Interviewer: What surface of the nematode major sperm protein does this 92-residue minibinder cover? Here are the sequences.

Target: MKLPTVSERNFQLDIEPRDKLVFAGDLTGEIRVKLKLTNNSDSKQAFKVKCTRNDLFRIRPSTGILDYGESVDINITYRCLNKQIPESNRHHFGIYHIPAPEGCSCVSAWLEHYGPPQGELRMKVFFENSNPS

Starting binder: SKQAAIDFLKAAENLFKILSEKEFEKFPSFLITTFNNEFRDIVSKKLRRKLSKILDKLSLVYKKNPNDEKEKEKVLKEYKEYIKEIKKEISQ

Modelled complex:
């Protein structure tokens, strides 16, 4: 049994969907899903979105700064590699955020941040093949 | 505890006065992160947002006008008044 880290307990962005990303459709091709982040926290936030397989997934944008109350749509594109259909629940996305004090670029905020991120959320990835075979 | 939040903010004030510019660049993010982790549930959202805005002003002064001692003193005065304001809320 794994206990959540402090960052996992303190994730403060509103996120939709929250629990999982589902890529449904023709899994031999390309599927896009949208992830919406909203900063309802107490500070300006720099975010970072990462995945375990950056060869399967393209994340746009993968970093940025959210002002108070600001939202961003993150487009995540799955593209099949080597005609191999991936297995559900074998991949993860991590969403991380830190305070972004005024005057910082996103890059400088992450370079200047000491210690673990303020918040972290891990999202599981599921695939649903709706392509007749 | 509520008193621990006040003690933390007072300790941070002392650090503002002695940290180098390079050390200070990392301190606002650390302070916000630590305060949120420990005291978020006992301080109103309004006052938590106010702290973040004061720290934004300090960060901007250190990054763009690091030798502007008048502006630094002005923002540190806001921080002292914030500590008084949070003491009033906590004691109610």
């Amino acid at each position: 049994m794994k206990l959540p880290t402090v960052s996992e307990r303190n994730f403060q962005l509103d996120i939709e969907p929250r629990d999982k990303l589902v890529f449904a459709g023709d899994l031999t091709g390309e599927i896009r899903v949208k992830l919406k982040l909203t900063n309802n926290s107490d500070s300006k936030q720099a975010f970072k979105v990462k995945c375990t397989r950056n060869d399967l997934f393209r994340i746009r944008p993968s970093t940025g700064i959210l002002d108070y109350g600001e939202s961003v749509d993150i487009n995540i594109t799955y593209r099949c590699l080597n005609k191999q259909i991936p297995e559900s629940n074998r991949h993860h996305f991590g969403i991380y955020h830190i305070p972004a004090p005024e005057g910082c670029s996103c890059v400088s905020a992450w370079l200047e941040h000491y210690g673990p991120p303020q918040g972290e959320l891990r999202m599981k990835v599921f695939f649903e093949n709706s392509n007749p075979s | 505890s509520k008193q621990a939040a006040i003690d933390f903010l007072k300790a941070a004030e002392n650090l503002f006065k002695i940290l180098s510019e390079k050390e200070f660049e990392k301190f606002p993010s650390f302070l916000i992160t630590t305060f949120n982790n420990e005291f978020r549930d006992i301080v109103s959202k309004k006052l938590r947002r106010k702290l973040s805005k004061i720290l934004d002003k300090l960060s901007l002064v250190y990054k763009k006008n690091p030798n502007d001692e008048k502006e630094k003193e002005k923002v540190l005065k806001e921080y002292k008044e914030y500590i008084k304001e949070i003491k009033k809320e906590i004691s109610q």

Designer: Mostly loops. The binder's second and third helices lie across the target's Asn40 to Ser43, Tyr68 and Pro99 to Cys104, reaching Asn10 and Gln12 on one side and Glu112 and His113 on the other. All structures here are computed, so every binding effect is a prediction rather than a measurement. Each candidate is compared with its parent, the best design so far.

Interviewer: Does the binder with Asn36→Asp/Arg40→Ala/Lys53→His outperform the starting design?

Designer: No, it is predicted to underperform, and has no reliable docked structure. In the parent, Asn36 and Arg40 hydrogen-bond to the target's Gln12 and Asn10, and Lys53 rests on its Tyr68. Alanine cannot keep Arg40's bond, but the three effects cannot be separated.

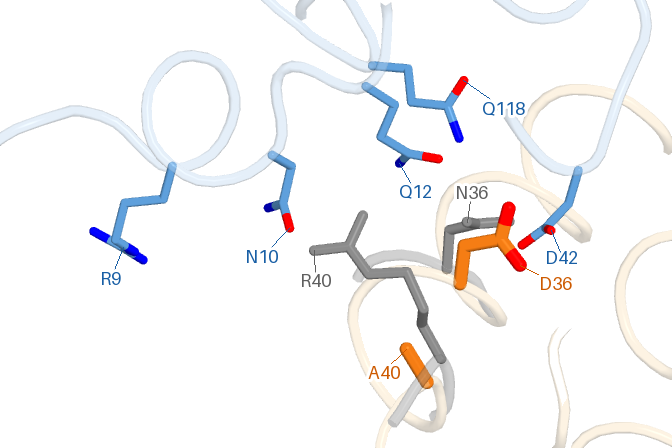
Arg40→Ala and Asn36→Asp overlaid on the parent's pose near Asn10, Gln12 and Asp42, with old side chains gray, new ones orange and target residues blue. The close-ups each come from a single predicted structure, whose polar contacts are dashed; the text goes by what most predictions agree on, which may be fewer bonds.

Interviewer: Does Arg49→Asn/Lys53→Met/Leu60→Tyr improve, impair or maintain binding?

Designer: It likely impairs it, leaving the placement uncertain. These third-helix positions originally cover the target's Asp42, Tyr68 and Glu102. Removing two positive charges near an acidic surface may contribute.

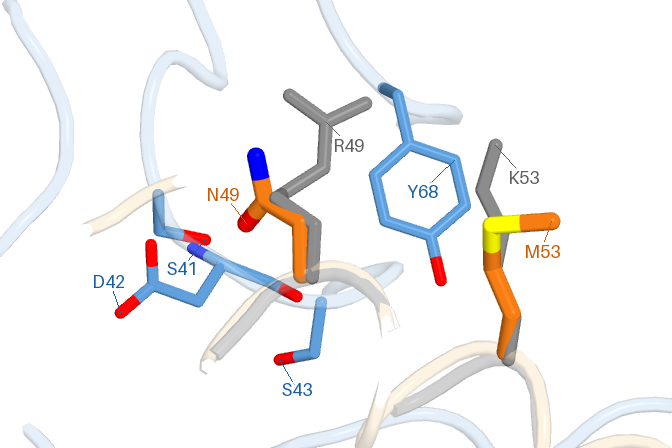
Arg49→Asn and Lys53→Met overlaid on the parent's pose near the target's Asp42 and Tyr68.

Interviewer: How does Lys26→Arg rank against the parent?

Designer: Above it in predicted binding, so it becomes the parent. Both side chains lie against the target's Glu112 from the second helix. Arginine's broad charged tip may suit that glutamate better, though no new contact explains the gain.

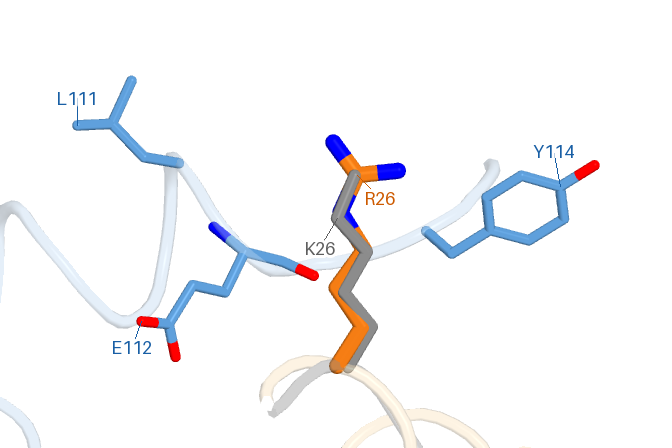
Lys26→Arg beside the target's Leu111, Glu112 and Tyr114.

Interviewer: Would Arg26→Lys/Lys45→Asp give the target a stronger partner?

Designer: No, a far weaker one is predicted, with no dependable pose. Besides undoing the arginine, it removes Lys45's salt bridge to the target's Asp42 and hydrogen bond to the Asn40 backbone. The starting design docks with Lys26, so I suspect the new aspartate, which would repel Asp42.

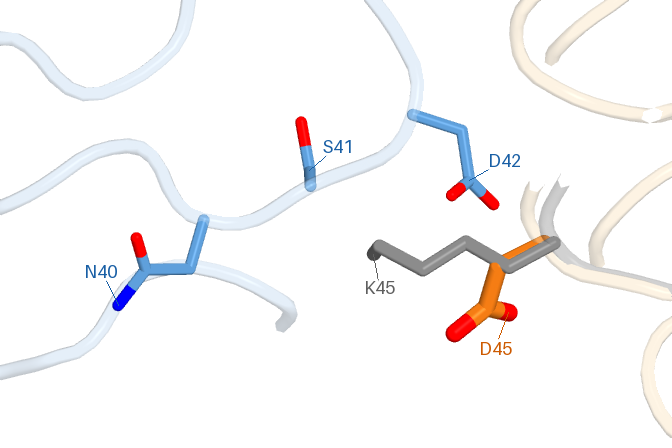
Lys45→Asp overlaid on the parent's pose by the target's Asn40, Ser41 and Asp42.

Interviewer: Is it fair to say Glu25→Leu/Ile32→Met/Ser59→His beats the parent?

Designer: No, it is predicted to fall short. Leu25 removes a negative charge near the target's Glu112 but makes little contact, and Met32 stays on Pro99. His59 trades serine's bond to the Glu102 backbone for contact with Pro101 and a bond to Glu112. The binder's Pro28, Ser29 and Thr33 lose packing on those two prolines, which may outweigh the gains.

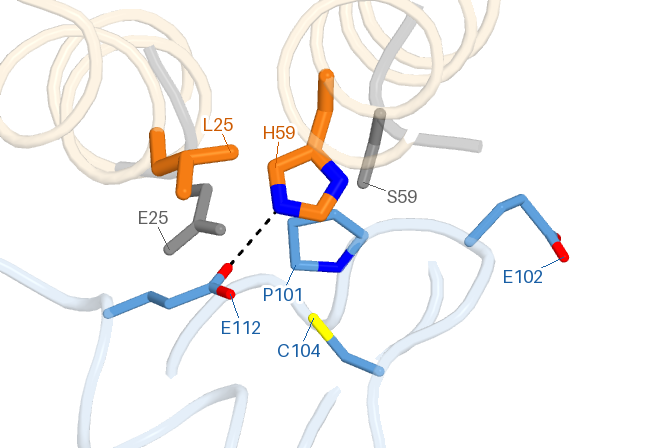
Ser59→His and Glu25→Leu near the target's Pro101, Glu102 and Glu112.

Interviewer: What is your estimate for Asn36→Glu/Ser52→Asn?

Designer: It likely impairs binding severely, and no clear arrangement emerges. The parent's Ser52 bonds to the backbone of the target's Asp42 and sits against Ser43, where asparagine may be too large. Asn36 only grazes Asp42 and Gln118, but glutamate there could add repulsion.

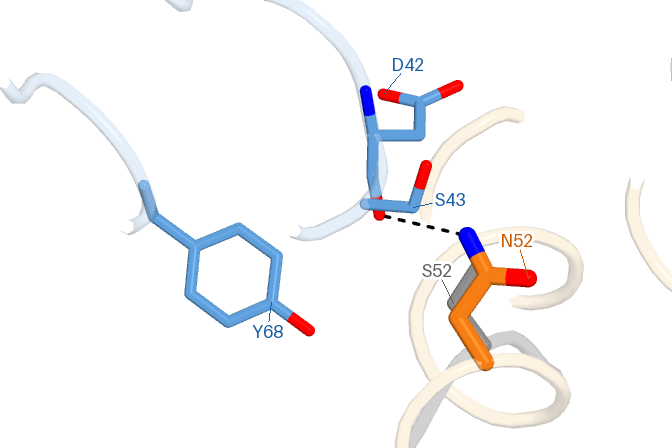
Ser52→Asn near the target's Asp42, Ser43 and Tyr68.

Interviewer: Where does Glu25→Phe/Asn37→Pro rank?

Designer: Below the parent, by prediction. Phe25 gains packing on the target's Pro101, Cys104 and Glu112. Pro37 touches Val6 and Asn10, but gives up asparagine's hydrogen bond to Gln12 and may strain the helix. The binder's Lys45 also loses its bond to the target's Asn40.

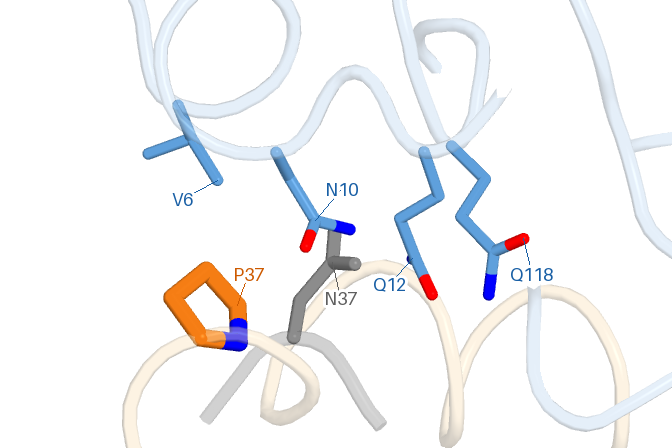
Asn37→Pro among the target's Val6, Asn10, Gln12 and Gln118.

Interviewer: Does Pro28→Asp/Ile32→Lys make a stronger partner?

Designer: Yes, a far stronger one in the prediction, and both mutations carry forward. The two positions still touch the target's Pro101 and Pro99, respectively. Around them, the binder's Arg26 gains a salt bridge to Glu112 and Ser29 a bond to the Pro99 backbone, though Lys63 loses its bridge to Glu112. Replacing proline may relax the helix, and lysine may suit the acidic surroundings, but neither is tested alone.

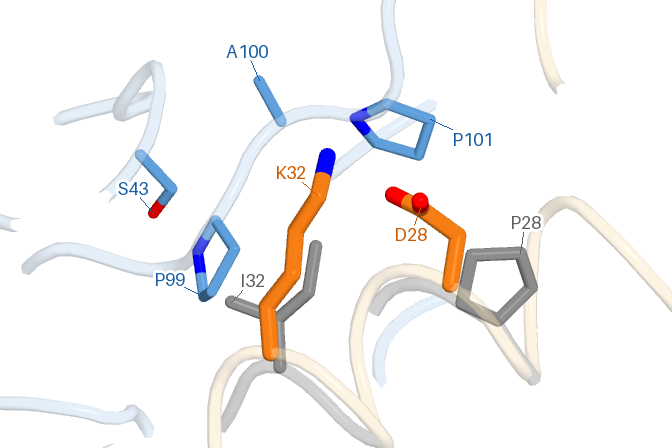
Ile32→Lys and Pro28→Asp beside the target's Ser43, Pro99 and Pro101.

Interviewer: Does Arg49→His outperform this parent?

Designer: No, it is predicted to do far worse, without a trustworthy pose. Arg49 bonds to the backbones of the target's Asn40 and Ser41 while lying along Asp42. Histidine, shorter and mostly neutral, probably cannot do the same.

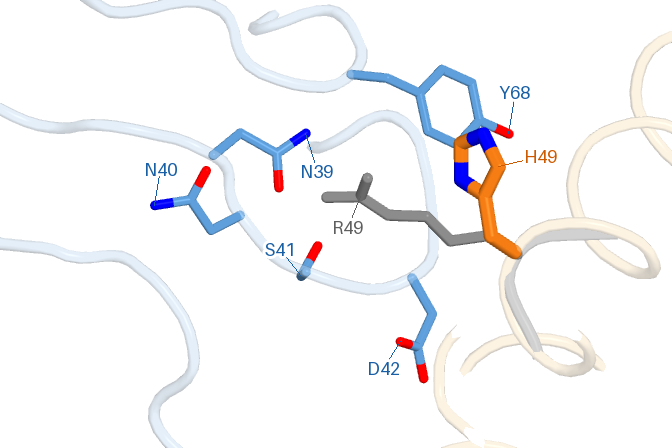
Arg49→His overlaid on the parent's pose near the target's Asn40, Ser41 and Asp42.

Interviewer: Does Lys53→Leu help, harm or preserve binding?

Designer: It likely harms it greatly, and the docking becomes uncertain. Lys53 simply leans on the target's Tyr68, which hardly explains so large an effect. Its charge or reach may matter, consistent with the setbacks involving histidine and methionine there.

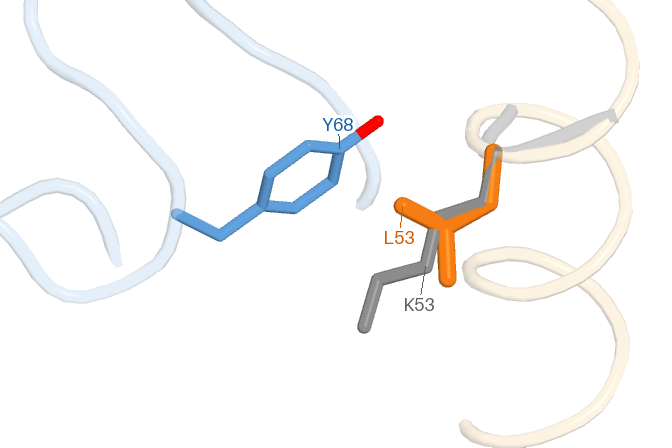
Lys53→Leu overlaid on the parent's pose beside the target's Tyr68.

Interviewer: How would you rank Ser29→Asp/Lys45→Arg?

Designer: Far below the parent in predicted binding, with no settled pose. Ser29 bonds to the target's His113 and Pro99 backbone, and Lys45 to its Asn40 backbone. Arginine can still donate a hydrogen bond, whereas charged aspartate cannot, making position 29 the likelier problem.

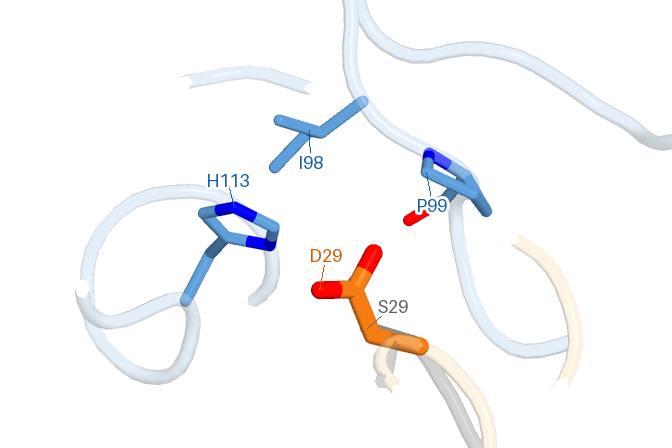
Ser29→Asp overlaid on the parent's pose near the target's Ile98, Pro99 and His113.

Interviewer: Would the target find a stronger partner in Lys32→Arg/Ser52→Gln/Ser59→Trp?

Designer: No, a much weaker one is expected, and it lacks a convincing placement. The parent's Lys32 touches the target's Pro99, while Ser52 and Ser59 bond to the backbone at Asp42 and Glu102. All three replacements are larger, so crowding is plausible.

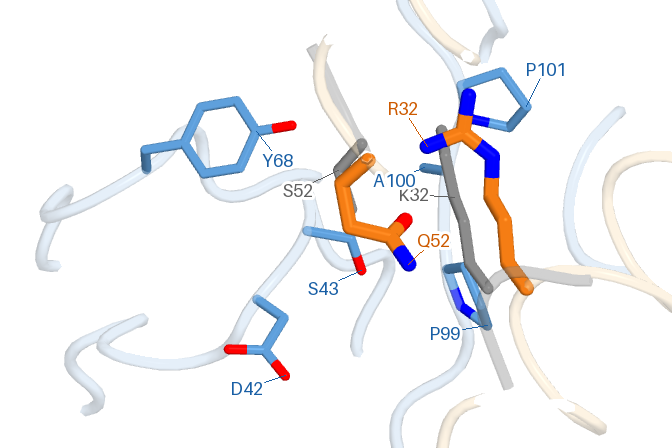
Lys32→Arg and Ser52→Gln near the target's Asp42, Ser43 and Pro99.

Interviewer: Is Ser29→Thr/Ile86→Leu better than the parent?

Designer: Yes, it is predicted to outperform it and takes its place. Thr29 keeps the bond to the target's Pro99 backbone, drops the one to His113, and adds packing on Ile98 and Pro99, presumably through its extra methyl group. Position 86, in the fourth helix, has no lasting target contact either way, so its contribution is unclear.

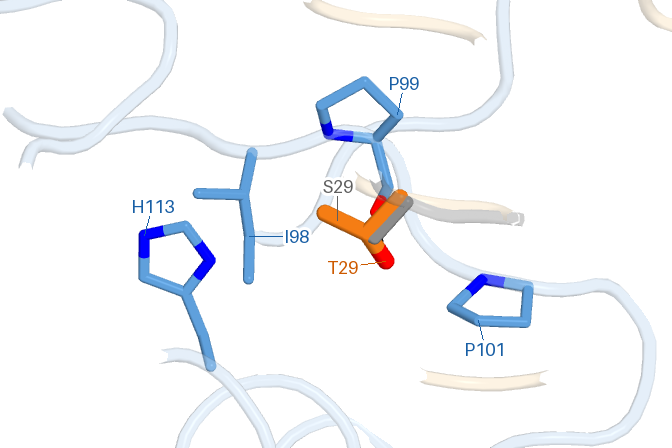
Ser29→Thr beside the target's Ile98, Pro99 and His113.

Interviewer: What effect do you estimate for Lys45→Arg/Ser59→Val?

Designer: It likely impairs binding. Arg45 keeps the bond to the target's Asn40 backbone and adds packing. Val59 still touches Glu102 but has no hydroxyl to bond with its backbone, a possible cause. The binder's Asn36 also loses bonds to the target's Gln12 and Asp42, while Asn37 gains bonds to Gln12 and Gln118.

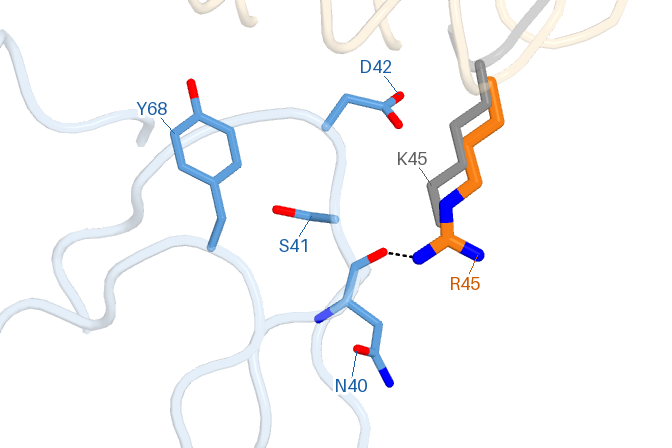
Lys45→Arg near the target's Asn40, Ser41 and Asp42.

Interviewer: Where would you place Arg26→Val/Lys32→Tyr?

Designer: Far below the parent, the prediction says, and with no well-defined complex. Valine cannot keep Arg26's salt bridge to the target's Glu112, and tyrosine puts a rigid ring where flexible Lys32 meets Pro99. Either could be responsible.

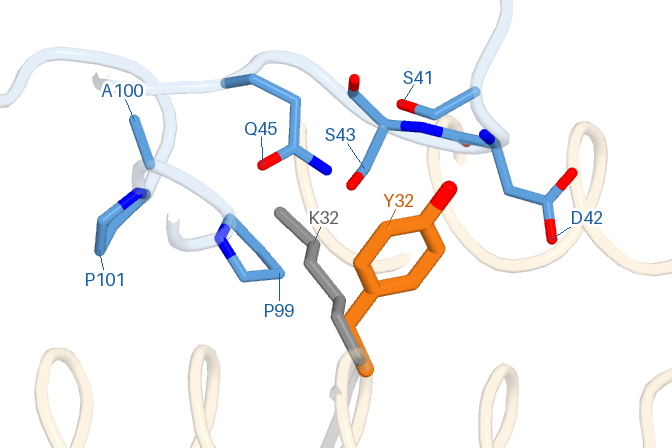
Lys32→Tyr overlaid on the parent's pose near the target's Ser43, Pro99 and Pro101.

Interviewer: Does Glu25→Ile/Thr29→Gln/Asn36→Ser offer a stronger partner?

Designer: Yes, it is modelled as stronger and becomes the parent. Glu25 touches the target's Pro101, whereas Ile25 also covers Cys104 and Glu112. Gln29 leaves Ile98 but bonds to the backbones of both Pro99 and Ala109, and lies against Pro101 and His113. Ser36 keeps a bond to Asp42, while the binder's Asn37 takes over the one to Gln12. Broader coverage may explain the gain, which belongs to the trio.

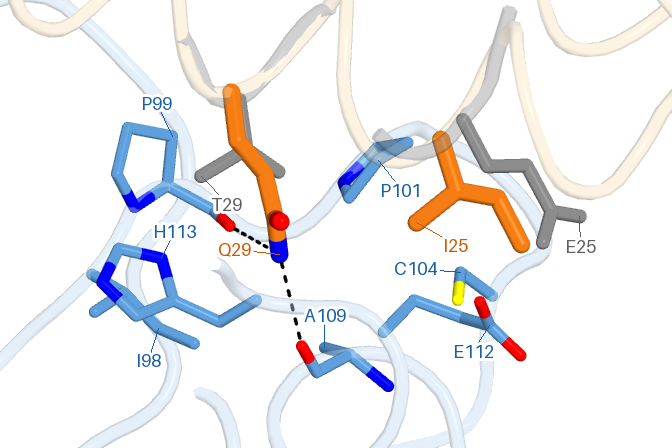
Thr29→Gln and Glu25→Ile among the target's Pro99, Pro101, Cys104, Ala109 and Glu112.

Interviewer: Does Glu21→Pro/Gln29→Ser outperform the parent?

Designer: No, it is predicted to underperform. Ser29 bonds only to the target's His113, losing both of glutamine's backbone bonds, and the binder's Ile25 slips off Cys104. That suggests reach matters at 29. Position 21 makes no consistent target contact, but proline could disturb its helix.

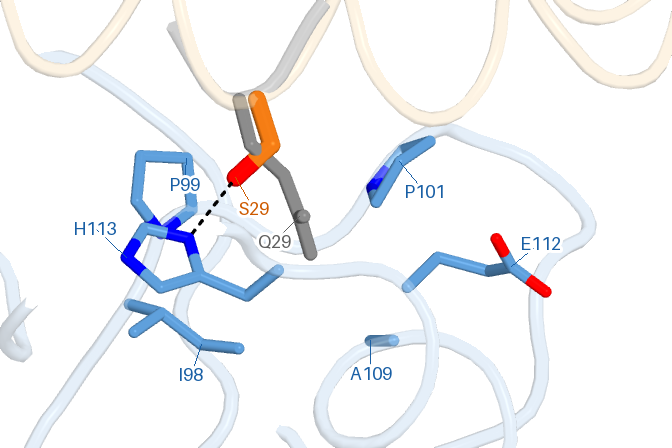
Gln29→Ser near the target's Pro99, Ala109 and His113.

Interviewer: Does Gln29→Phe/Lys32→Ser improve, impair or maintain binding?

Designer: It likely impairs it sharply, leaving no credible pose. Phenylalanine cannot replace glutamine's bonds to the target's Pro99 and Ala109, and serine is probably too short to span Ser43 and Pro99 as Lys32 does.

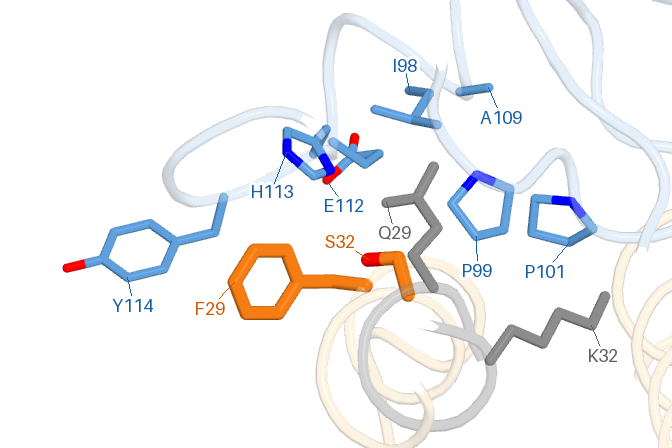
Gln29→Phe and Lys32→Ser overlaid on the parent's pose near the target's Pro99, Ala109 and His113.

Interviewer: Which design comes out best overall?

Designer: The one carrying Glu25→Ile/Lys26→Arg/Pro28→Asp/Ser29→Gln/Ile32→Lys/Asn36→Ser/Ile86→Leu. It is predicted to bind far better than the starting design, with a confidently modelled interface.

Its sequence is: SKQAAIDFLKAAENLFKILSEKEFIRFDQFLKTTFSNEFRDIVSKKLRRKLSKILDKLSLVYKKNPNDEKEKEKVLKEYKEYIKELKKEISQ

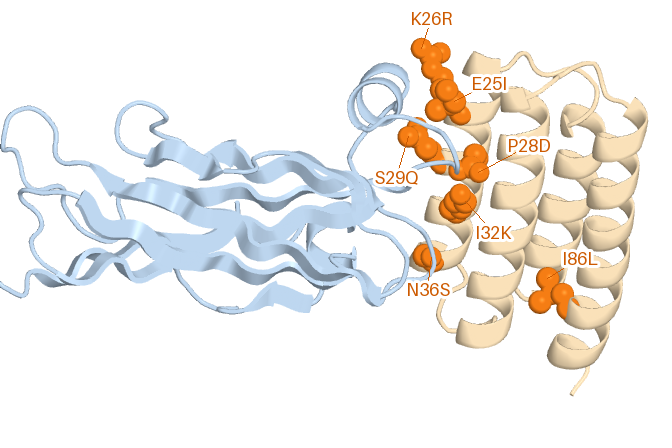
The whole final complex, with the target pale blue, the binder pale orange and side chains that differ from the start as orange spheres.

Interviewer: So what does this target want from a binder?

Designer: The predictions favor positive side chains facing its acidic residues, and hydrogen-bond donors for its exposed backbone. On the binder's second helix, that means Arg26 against the target's Glu112 and Gln29 reaching Pro99 and Ala109. Nonpolar Ile25 and the Asp28 and Lys32 pair cover the target's prolines, while polar Ser36 and Asn37 meet its Asp42 and Gln12. Apart from Arg26, the new residues are supported only in combination.

On the third helix, they favor keeping Lys45, Arg48 and Arg49 around the target's Asp42, and small serines at 52 and 59 against the backbone of Asp42 and Glu102. Lys53 is also worth keeping, although it has no steady target contact in the final model.

They argue most directly against histidine at 49 and leucine at 53. More tentatively, since these changes come in groups, they disfavor new acids near the target's Asp42, aspartate or phenylalanine at 29, larger residues at 52 and 59, and new prolines in the second helix.